# Nanobody variants against a lipocalin-like domain-containing protein

The target was a lipocalin-like domain-containing protein from a Bacteroidales bacterium.

Target sequence: MNPFTKLIFLCSILAIMASSCDDEPIETDPAKAILGKWILIEMRGMGTIKIKPNGSYIEYLKDGIMRRYDALDKEMKYTIYYFADSTLNVRIAYFEEDGTELWQKYLFKFSDKNSILTTDMSPWADAMFDVFVEKRIE

Starting nanobody, numbered sequentially along the chain: QVQLVESGGGLVQAGGSLRLSCAASGSDGSLYFMGWYRQAPGKQRDFLAVILVGGETNYADSVKGRFTISRDNAKNTAYLQMNSLKVEDTAVYYCAASEEPHSSIIYWGQGTQVTVSS

Predicted structure:
């Protein structure tokens, strides 16, 4: 069996085990899967709120940079993020006086072929809303 | 820093109405959400209502149909219209707000007393 035939045969086996060989692979690295623009569509906590699109978005960029566009105030704000173990970590405040930083941890789950991101800060925060559902926009 | 000041509390007869206001200052822009909680003596703080900057709302089941939350984004002010008040609505009412949807940083007012007498 030559190397080319072995490669074709292996792809067929992987397609059976992975359920598809003719589809693009689903990214499994969270640091790559999160890249791009997302809109908030739902918040959960003290009830569930469906959120109407208004032009606001979150964008996760390479190298641990993220930004939020607020369409109402027409402002872009930047911060940093990272993944550690099973958590997404986002810097939510920076105090220039003494360099103190506040970080928020989230459990996270990608679903619907990485087009839906659900984050959950309830293990670490006592807030009115602690679960956020975001949809990828292209 | 963001500061929240509640007003409009007081003494009211059962079946009556009150309108609470929560004026925010010190924000660089619109607050993403504003909401109301209450706490009766010896009880946990209970969620009542929330309004997002886009106008979306949610209510606790215990106040649906009696309480209405609204906001004036230009004034960074939220309102709670409370109708058909019951003695069980007696509590300190707190305004809460956040600048961003995903932030655990919540600003709280000092509270305003509402007393409903029978």
């Amino acid at each position: 069996m030559n190397p080319f035939t072995k490669l074709i045969f292996l792809c067929s086996i992987l397609a059976i085990m992975a359920s598809s060989c003719d589809d693009e692979p689903i990214e499994t690295d969270p640091a790559k899967a999160i890249l791009g623009k997302w809109i908030l569509i739902e918040m959960r906590g003290m009830g569930t709120i469906k959120i109407k699109p208004n032009g606001s978005y979150i964008e996760y960029l390479k190298d641990g940079i993220m930004r939020r566009y607020d369409a109402l105030d027409k402002e872009m704000k930047y911060t940093i993020y990272y993944f550690a173990d099973s958590t997404l970590n986002v810097r939510i405040a920076y105090f220039e006086e003494d360099g103190t930083e506040l970080w928020q941890k989230y459990l996270f789950k990608f679903s619907d072929k990485n087009s839906i991101l659900t984050t959950d800060m309830s293990p670490w925060a006592d807030a009115m809303f602690d679960v956020f559902v975001e949809k990828r926009i292209e | 820093q963001v500061q929240l000041v509640e007003s409009g509390g007081g003494l009211v007869q059962a079946g009556g109405s009150l309108r609470l206001s929560c004026a925010a200052s010190g924000s660089d822009g619109s607050l993403y959400f504003m909401g109301w909680y209450r706490q009766a003596p010896g009880k946990q703080r209970d969620f009542l209502a929330v309004i997002l900057v886009g106008g979306e709302t949610n209510y606790a089941d215990s106040v649906k149909g009696r309480f209405t939350i609204s906001r004036d984004n230009a004034k960074n002010t939220a309102y709670l219209q409370m109708n058909s008040l019951k003695v069980e609505d007696t509590a300190v009412y707190y305004c809460a707000a956040s600048e961003e949807p995903h932030s655990s940083i919540i600003y709280w007012g000092q509270g305003t007393q509402v007393t409903v007498s029978s």

All structures and binding outcomes here were computed rather than measured.

## CDR3, CDR1 and the surface around target Met128

The first variant combined S104L and I106V in CDR3. Binder Ser104 had hydrogen-bonded to target Gln104 and rested against Met121, while binder Ile106 lay on target Ala127. The predicted effect was negative. Leucine reached target Ile92, Gln104 and Met121 but offered no hydrogen bond, and valine left Ala127 and only grazed Met128. Either loss could have been responsible.

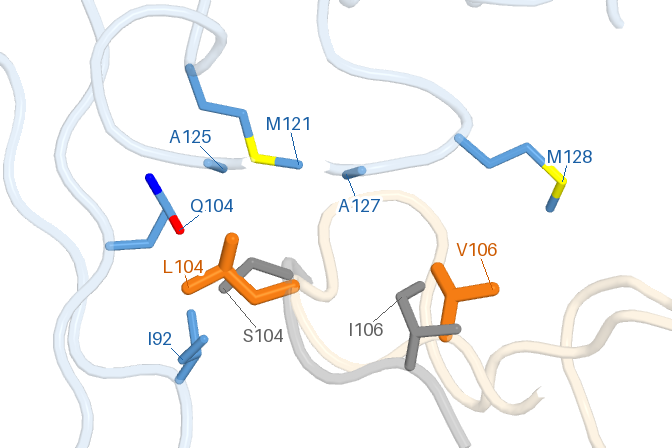
S104L and I106V are shown near target Gln104, Met121 and Ala127, with old side chains in gray, new ones in orange and target residues in blue. These views use one predicted model apiece and draw its polar contacts as dashes; the discussion ignores those that don't recur across predictions.

G35M added a long side chain at a CDR1 glycine that had scarcely met target Met128. The change was predicted to diminish binding. Binder Met35 and Trp108 now contacted Met128, but binder Glu56 lost target Ile49 and binder Ile106 lost target Ala127. The added bulk may have disturbed the surrounding fit.

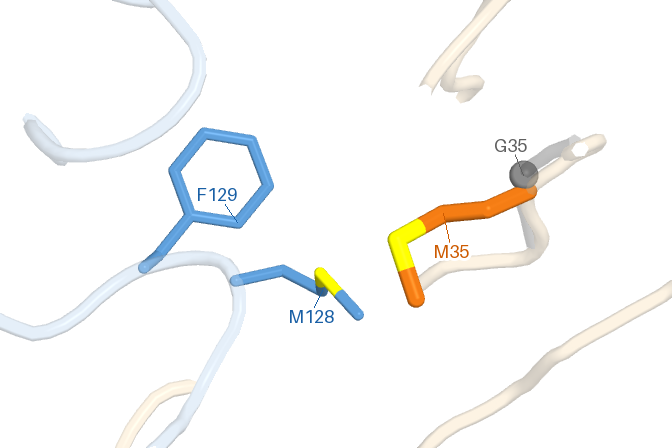
G35M is shown with target Met128 and Phe129.

F33Y added a hydroxyl to a CDR1 ring that lay against target Met128 and Phe129. This was predicted to boost binding, and the variant became the current lead. Tyrosine kept the same partners, so the contacts did not explain the gain.

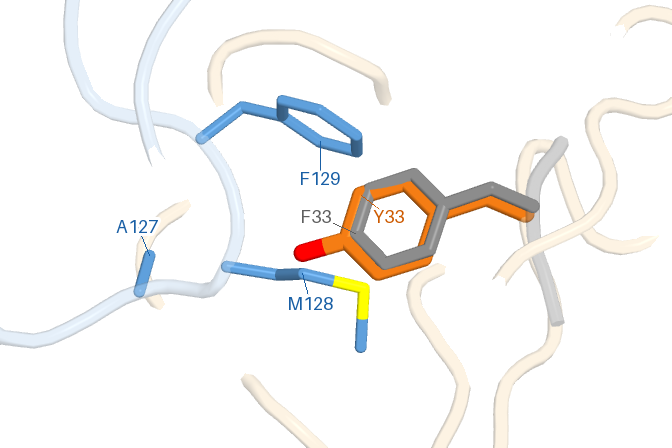
F33Y appears beside target Ala127, Met128 and Phe129.

## The CDR2 and CDR1 flanks

E56K reversed a charge in CDR2, where glutamate had touched target Ile49 and hydrogen-bonded to the backbone of Lys52. Its predicted effect was negative. Lysine kept Ile49 but bonded to the backbone of target Lys50 instead, and binder His102 lost its packing against target Tyr106. A positive charge may have been unwelcome beside the two target lysines.

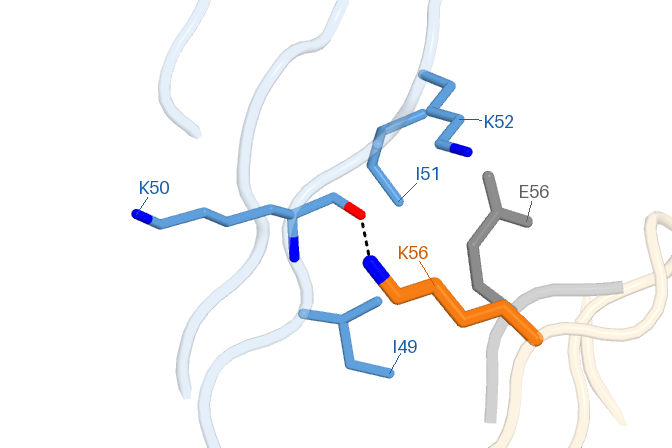
E56K is drawn alongside target Ile49, Lys50, Ile51 and Lys52.

S30R replaced a CDR1 serine that hydrogen-bonded to target Asp73 through both backbone and side chain. Predicted binding was essentially unchanged, and the lead kept serine. Arginine formed a salt bridge with Asp73 in place of those bonds, perhaps an even trade.

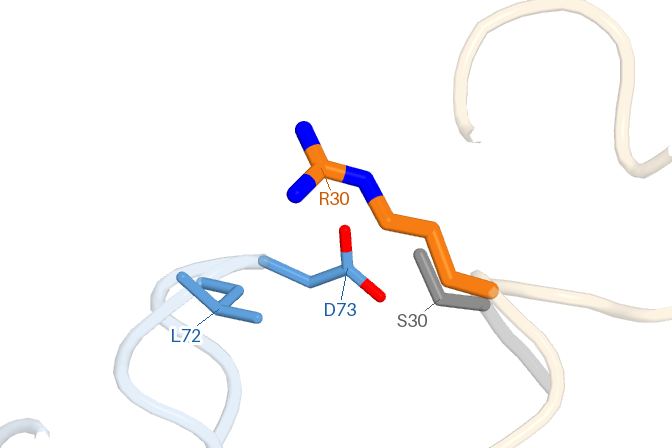
S30R is shown with target Leu72 and Asp73.

Y32G removed the CDR1 ring that rested on target Met43. The variant was predicted to diminish binding. Glycine made no lasting target contact, and binder His102 exchanged packing against target Tyr106 for Leu40. Uncovering the hydrophobic methionine and loosening the loop were both plausible costs.

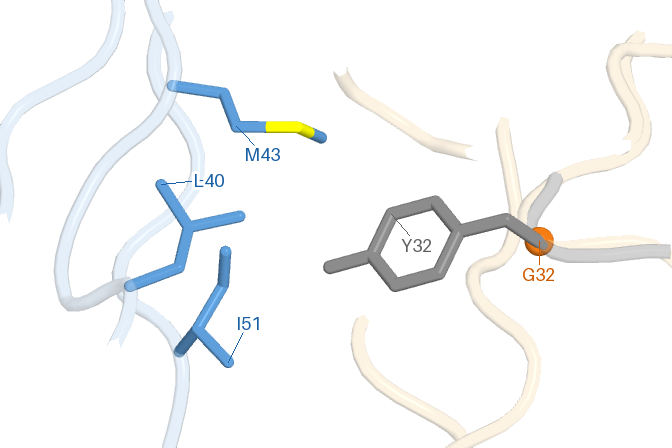
Y32G appears near target Leu40, Met43 and Ile51.

## Side chains facing target Gln104 and Phe129

S104A deleted just the hydroxyl of binder Ser104, the neighbor of target Met121 and hydrogen-bond partner of Gln104. The predicted effect was negative. Alanine still touched both residues, but the bond was gone and several contacts shifted elsewhere. Since alanine added no bulk, the result suggested that the hydroxyl itself mattered.

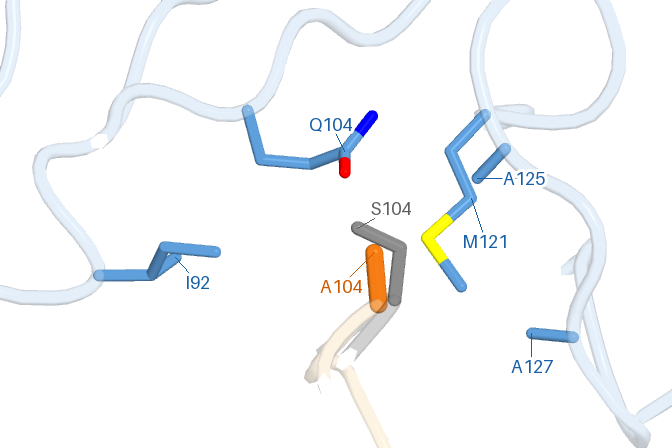
S104A is drawn with target Ile92, Gln104 and Met121.

Y33K put a flexible, charged chain in place of the binder tyrosine on target Met128 and Phe129. The predicted effect was neutral, so tyrosine stayed. Lysine retained both partners, presumably through its hydrocarbon stem, although binder Tyr37, Phe47 and Val50 lost contact with Met128. An aromatic ring appeared dispensable here.

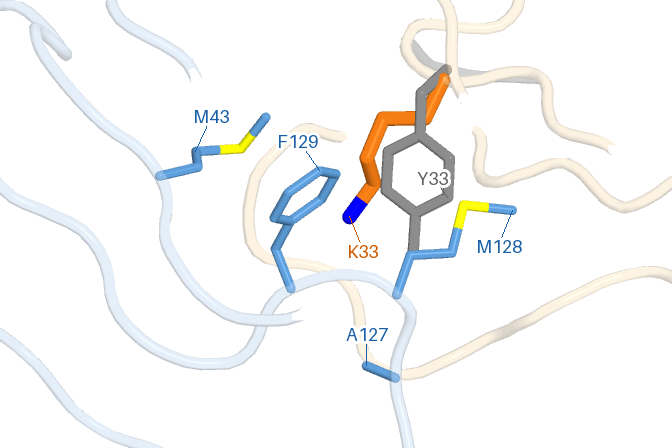
Y33K is shown beside target Met128 and Phe129.

With S104Y, a much larger hydroxyl-bearing residue replaced the binder serine next to target Gln104 and Met121. This was predicted to diminish binding. Tyrosine lay against target Ile92, Gln104 and Ala125, without the hydrogen bond or the Met121 contact. Leucine, alanine and tyrosine had all forfeited that bond, suggesting a need for a hydroxyl held close to the backbone.

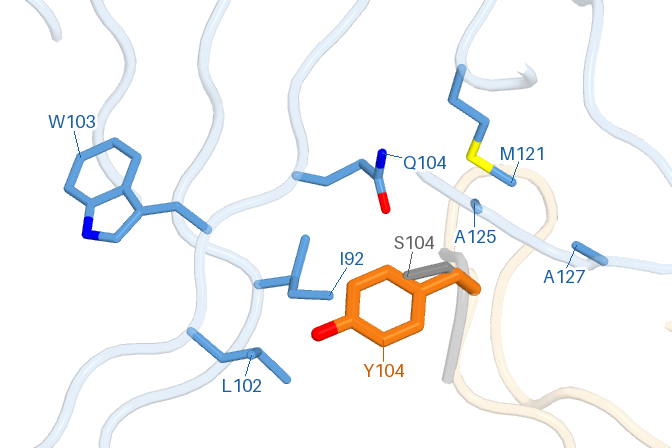
S104Y appears among target Ile92, Gln104, Met121 and Ala125.

## The target's Met46 loop and strand surface

N58M replaced a CDR2 asparagine that hydrogen-bonded to the backbone of target Met46 and touched Ile49. The predicted effect was positive, and Met58 joined Tyr33 in the current lead. Methionine gave up the old contacts and settled against target Met46, Gly47, Thr48 and Phe129. Covering this largely nonpolar patch probably outweighed the lost hydrogen bond.

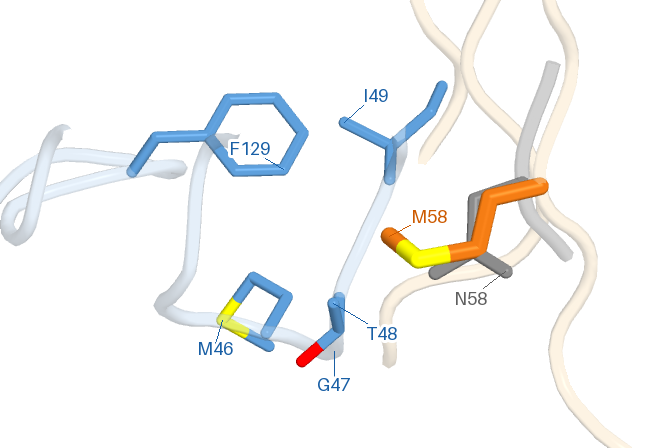
N58M is drawn with target Met46, Gly47, Thr48 and Phe129.

H102I altered a CDR3 histidine that lay against target Tyr106 and Phe132, bonded to Tyr106 through its backbone and hydrogen-bonded to Glu134. The change was predicted to diminish binding. Isoleucine touched all of these and target Leu40, but made neither hydrogen bond. A nonpolar group was probably a poor neighbor for the Glu134 carboxylate.

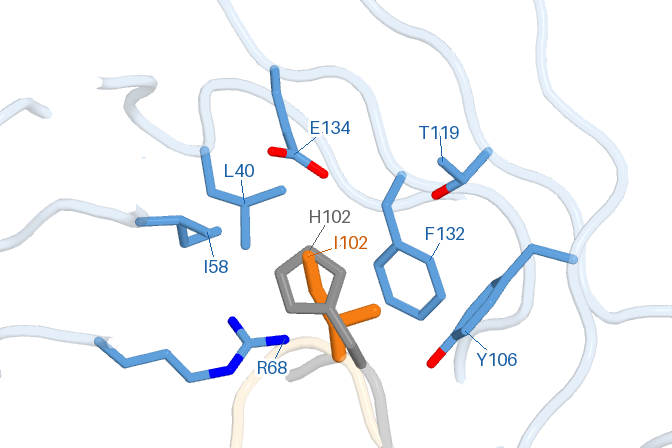
H102I is shown among target Leu40, Tyr106, Phe132 and Glu134.

## Loops near target Arg68, Leu72 and Glu75

D28N neutralized a CDR1 aspartate lying near the similarly charged target Glu75. Predicted binding hardly moved, and the change was not kept. Asparagine only brushed target Lys77, and any repulsion it relieved seemed to have been minor.

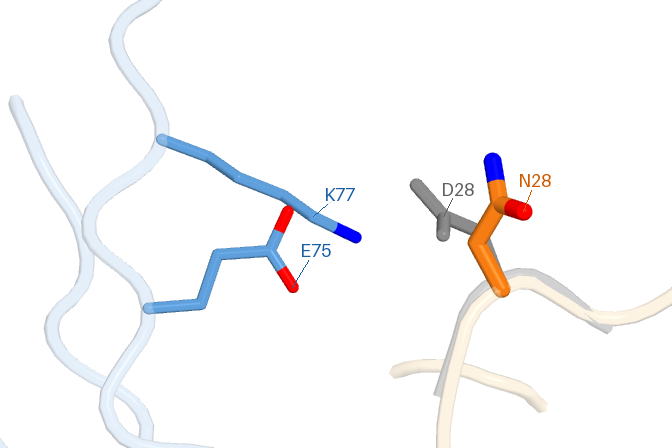
D28N appears near target Glu75 and Lys77.

V53A shortened the CDR2 valine resting on target Leu72. The predicted effect was negligible, leaving the lead as it was. Alanine scarcely reached Leu72, which suggested that valine's contact had contributed little.

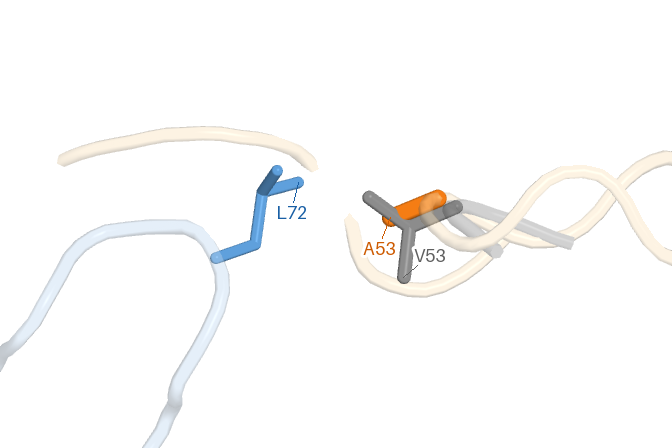
V53A is shown with target Leu72.

P101I and S103E were made together in CDR3. Binder Pro101 had rested on target Leu40, while binder Ser103 lightly touched target Ile92, Met121 and Ala127. The pair was predicted to diminish binding sharply. Isoleucine contacted target Leu40, Met43 and Phe132. Glutamate lay against target Ile92 and took over the Arg68 salt bridge from binder Glu100, which turned to target Lys77. Losing proline's rigidity or placing a charge beside nonpolar residues could have been costly, but the two effects were not separated.

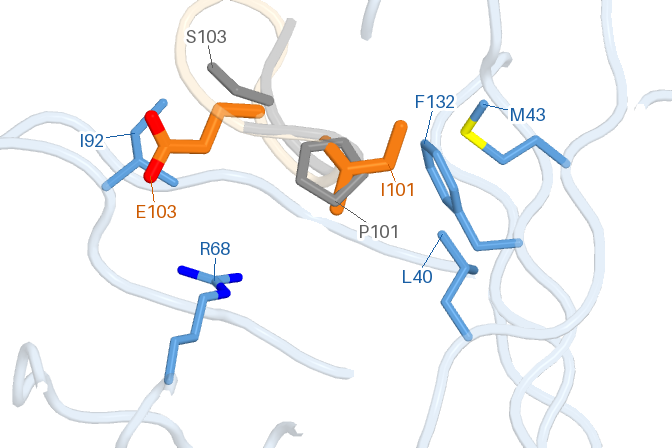
P101I and S103E are drawn with target Leu40, Met43, Arg68, Ile92 and Phe132.

G29H gave a side chain to a CDR1 glycine in faint contact with target Asp73. The predicted effect was neutral, and glycine was retained. Histidine leaned on target Glu75 and hydrogen-bonded to it, but that bond may have offered little over bonding to water.

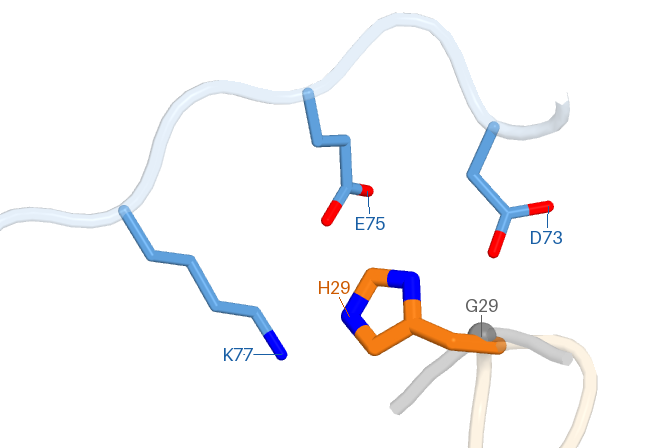
G29H appears beside target Asp73, Glu75 and Lys77.

## Contacts across the CDRs

E56Q in CDR2 was paired with I105G in CDR3. Binder Glu56 had contacted target Ile49 and the Lys52 backbone, and binder Ile105 had lain against target Ile92 and Leu102. The predicted effect was strongly negative. Glutamine bonded to the backbones of target Lys50 and Lys52, glycine made no stable contact, and binder Met58 lost target Met46. The missing hydrophobic side chain was a plausible cause, but so was the missing negative charge, given the E56K result.

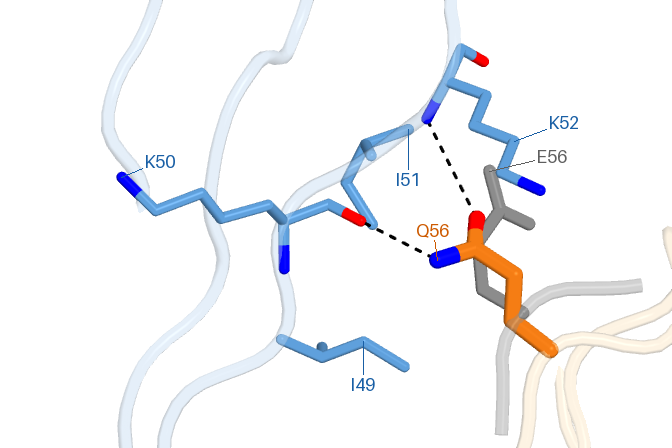
E56Q is shown along target Ile49, Lys50, Ile51 and Lys52.

D28T offered another uncharged replacement for the binder aspartate near target Glu75. Predicted binding stayed about level, and aspartate remained. Threonine only skimmed target Glu75 and Lys77. Binder Glu100 lost its salt bridge to target Arg68, and binder Ile105 lost target Leu102, suggesting that neither contact was essential.

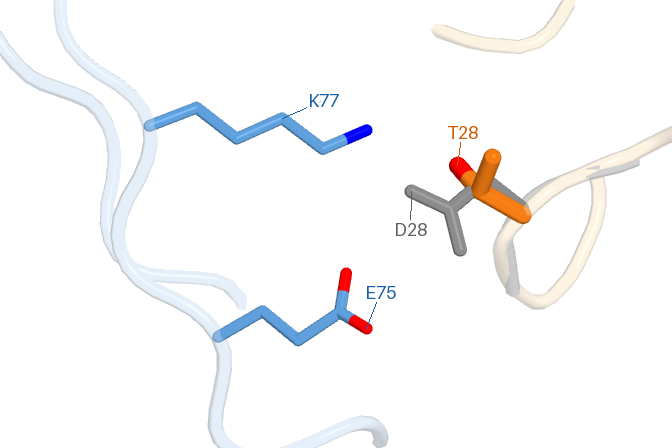
D28T is drawn near target Glu75 and Lys77.

S30R was combined with V53N, replacing the binder serine bonded to target Asp73 and the binder valine on target Leu72. Together they were predicted to boost binding, and both entered the current lead. Arginine made a salt bridge and a backbone hydrogen bond with Asp73, lay against both target residues, and bonded to the Leu72 backbone. Asparagine kept the Leu72 contact. It may have helped arginine settle, since S30R alone had been neutral on an earlier lead, but V53N was never tested by itself.

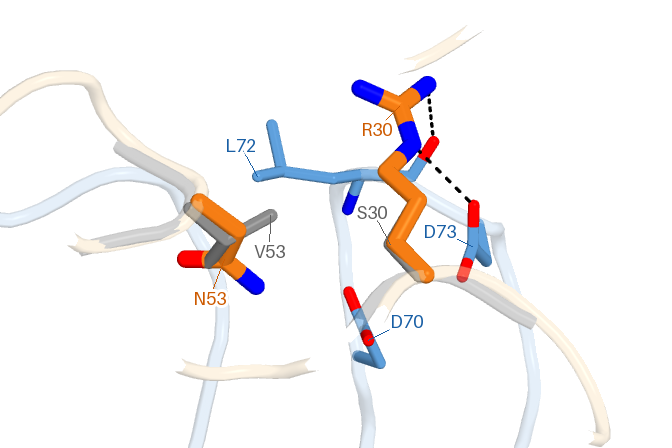
S30R and V53N are shown with target Asp70, Leu72 and Asp73.

## What the target wanted from a binder

The best design carried S30R, F33Y, V53N and N58M. It was predicted to bind far better than the starting nanobody, and its interface was modelled with confidence.

Final sequence: QVQLVESGGGLVQAGGSLRLSCAASGSDGRLYYMGWYRQAPGKQRDFLAVILNGGETMYADSVKGRFTISRDNAKNTAYLQMNSLKVEDTAVYYCAASEEPHSSIIYWGQGTQVTVSS

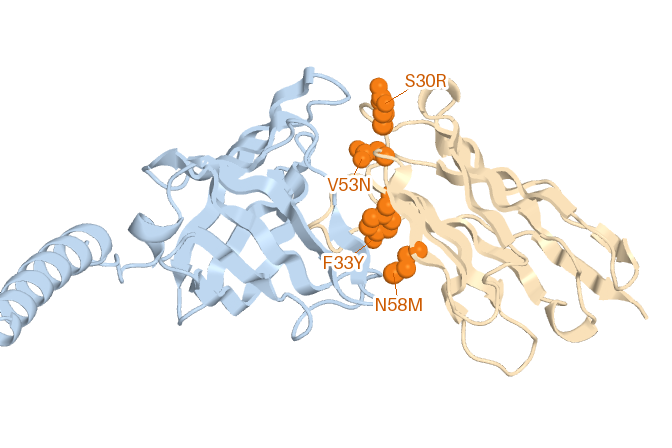
The whole final complex is shown with the target in pale blue, the binder in pale orange and the changed side chains as orange spheres.

The predictions favored hydrophobic cover over the target's Met43, Met46, Met128 and Phe129. On the binder, this meant keeping the ring of Tyr32 and placing a flexible, nonpolar methionine at position 58. Position 33 did best with a long side chain ending in a polar group, either tyrosine or lysine.

Elsewhere they favored well-placed polar groups: binder His102 facing target Tyr106 and Glu134, the small hydroxyl of binder Ser104 facing target Gln104, and binder Glu56 near target Lys52. At target Leu72 and Asp73, binder Arg30 and Asn53 were favored as a pair. Binder Pro101, Ser103, Ile105 and Ile106 were best left alone, although they had been changed only in combinations. Positions 28 and 29 tolerated the replacements tried.

The predictions argued against methionine at binder position 35, lysine at 56, glycine at 32, and replacements that broke the hydrogen bonds at 102 or 104. Extra contacts alone were an unreliable guide, as several variants touched more of the target yet were predicted to bind less well.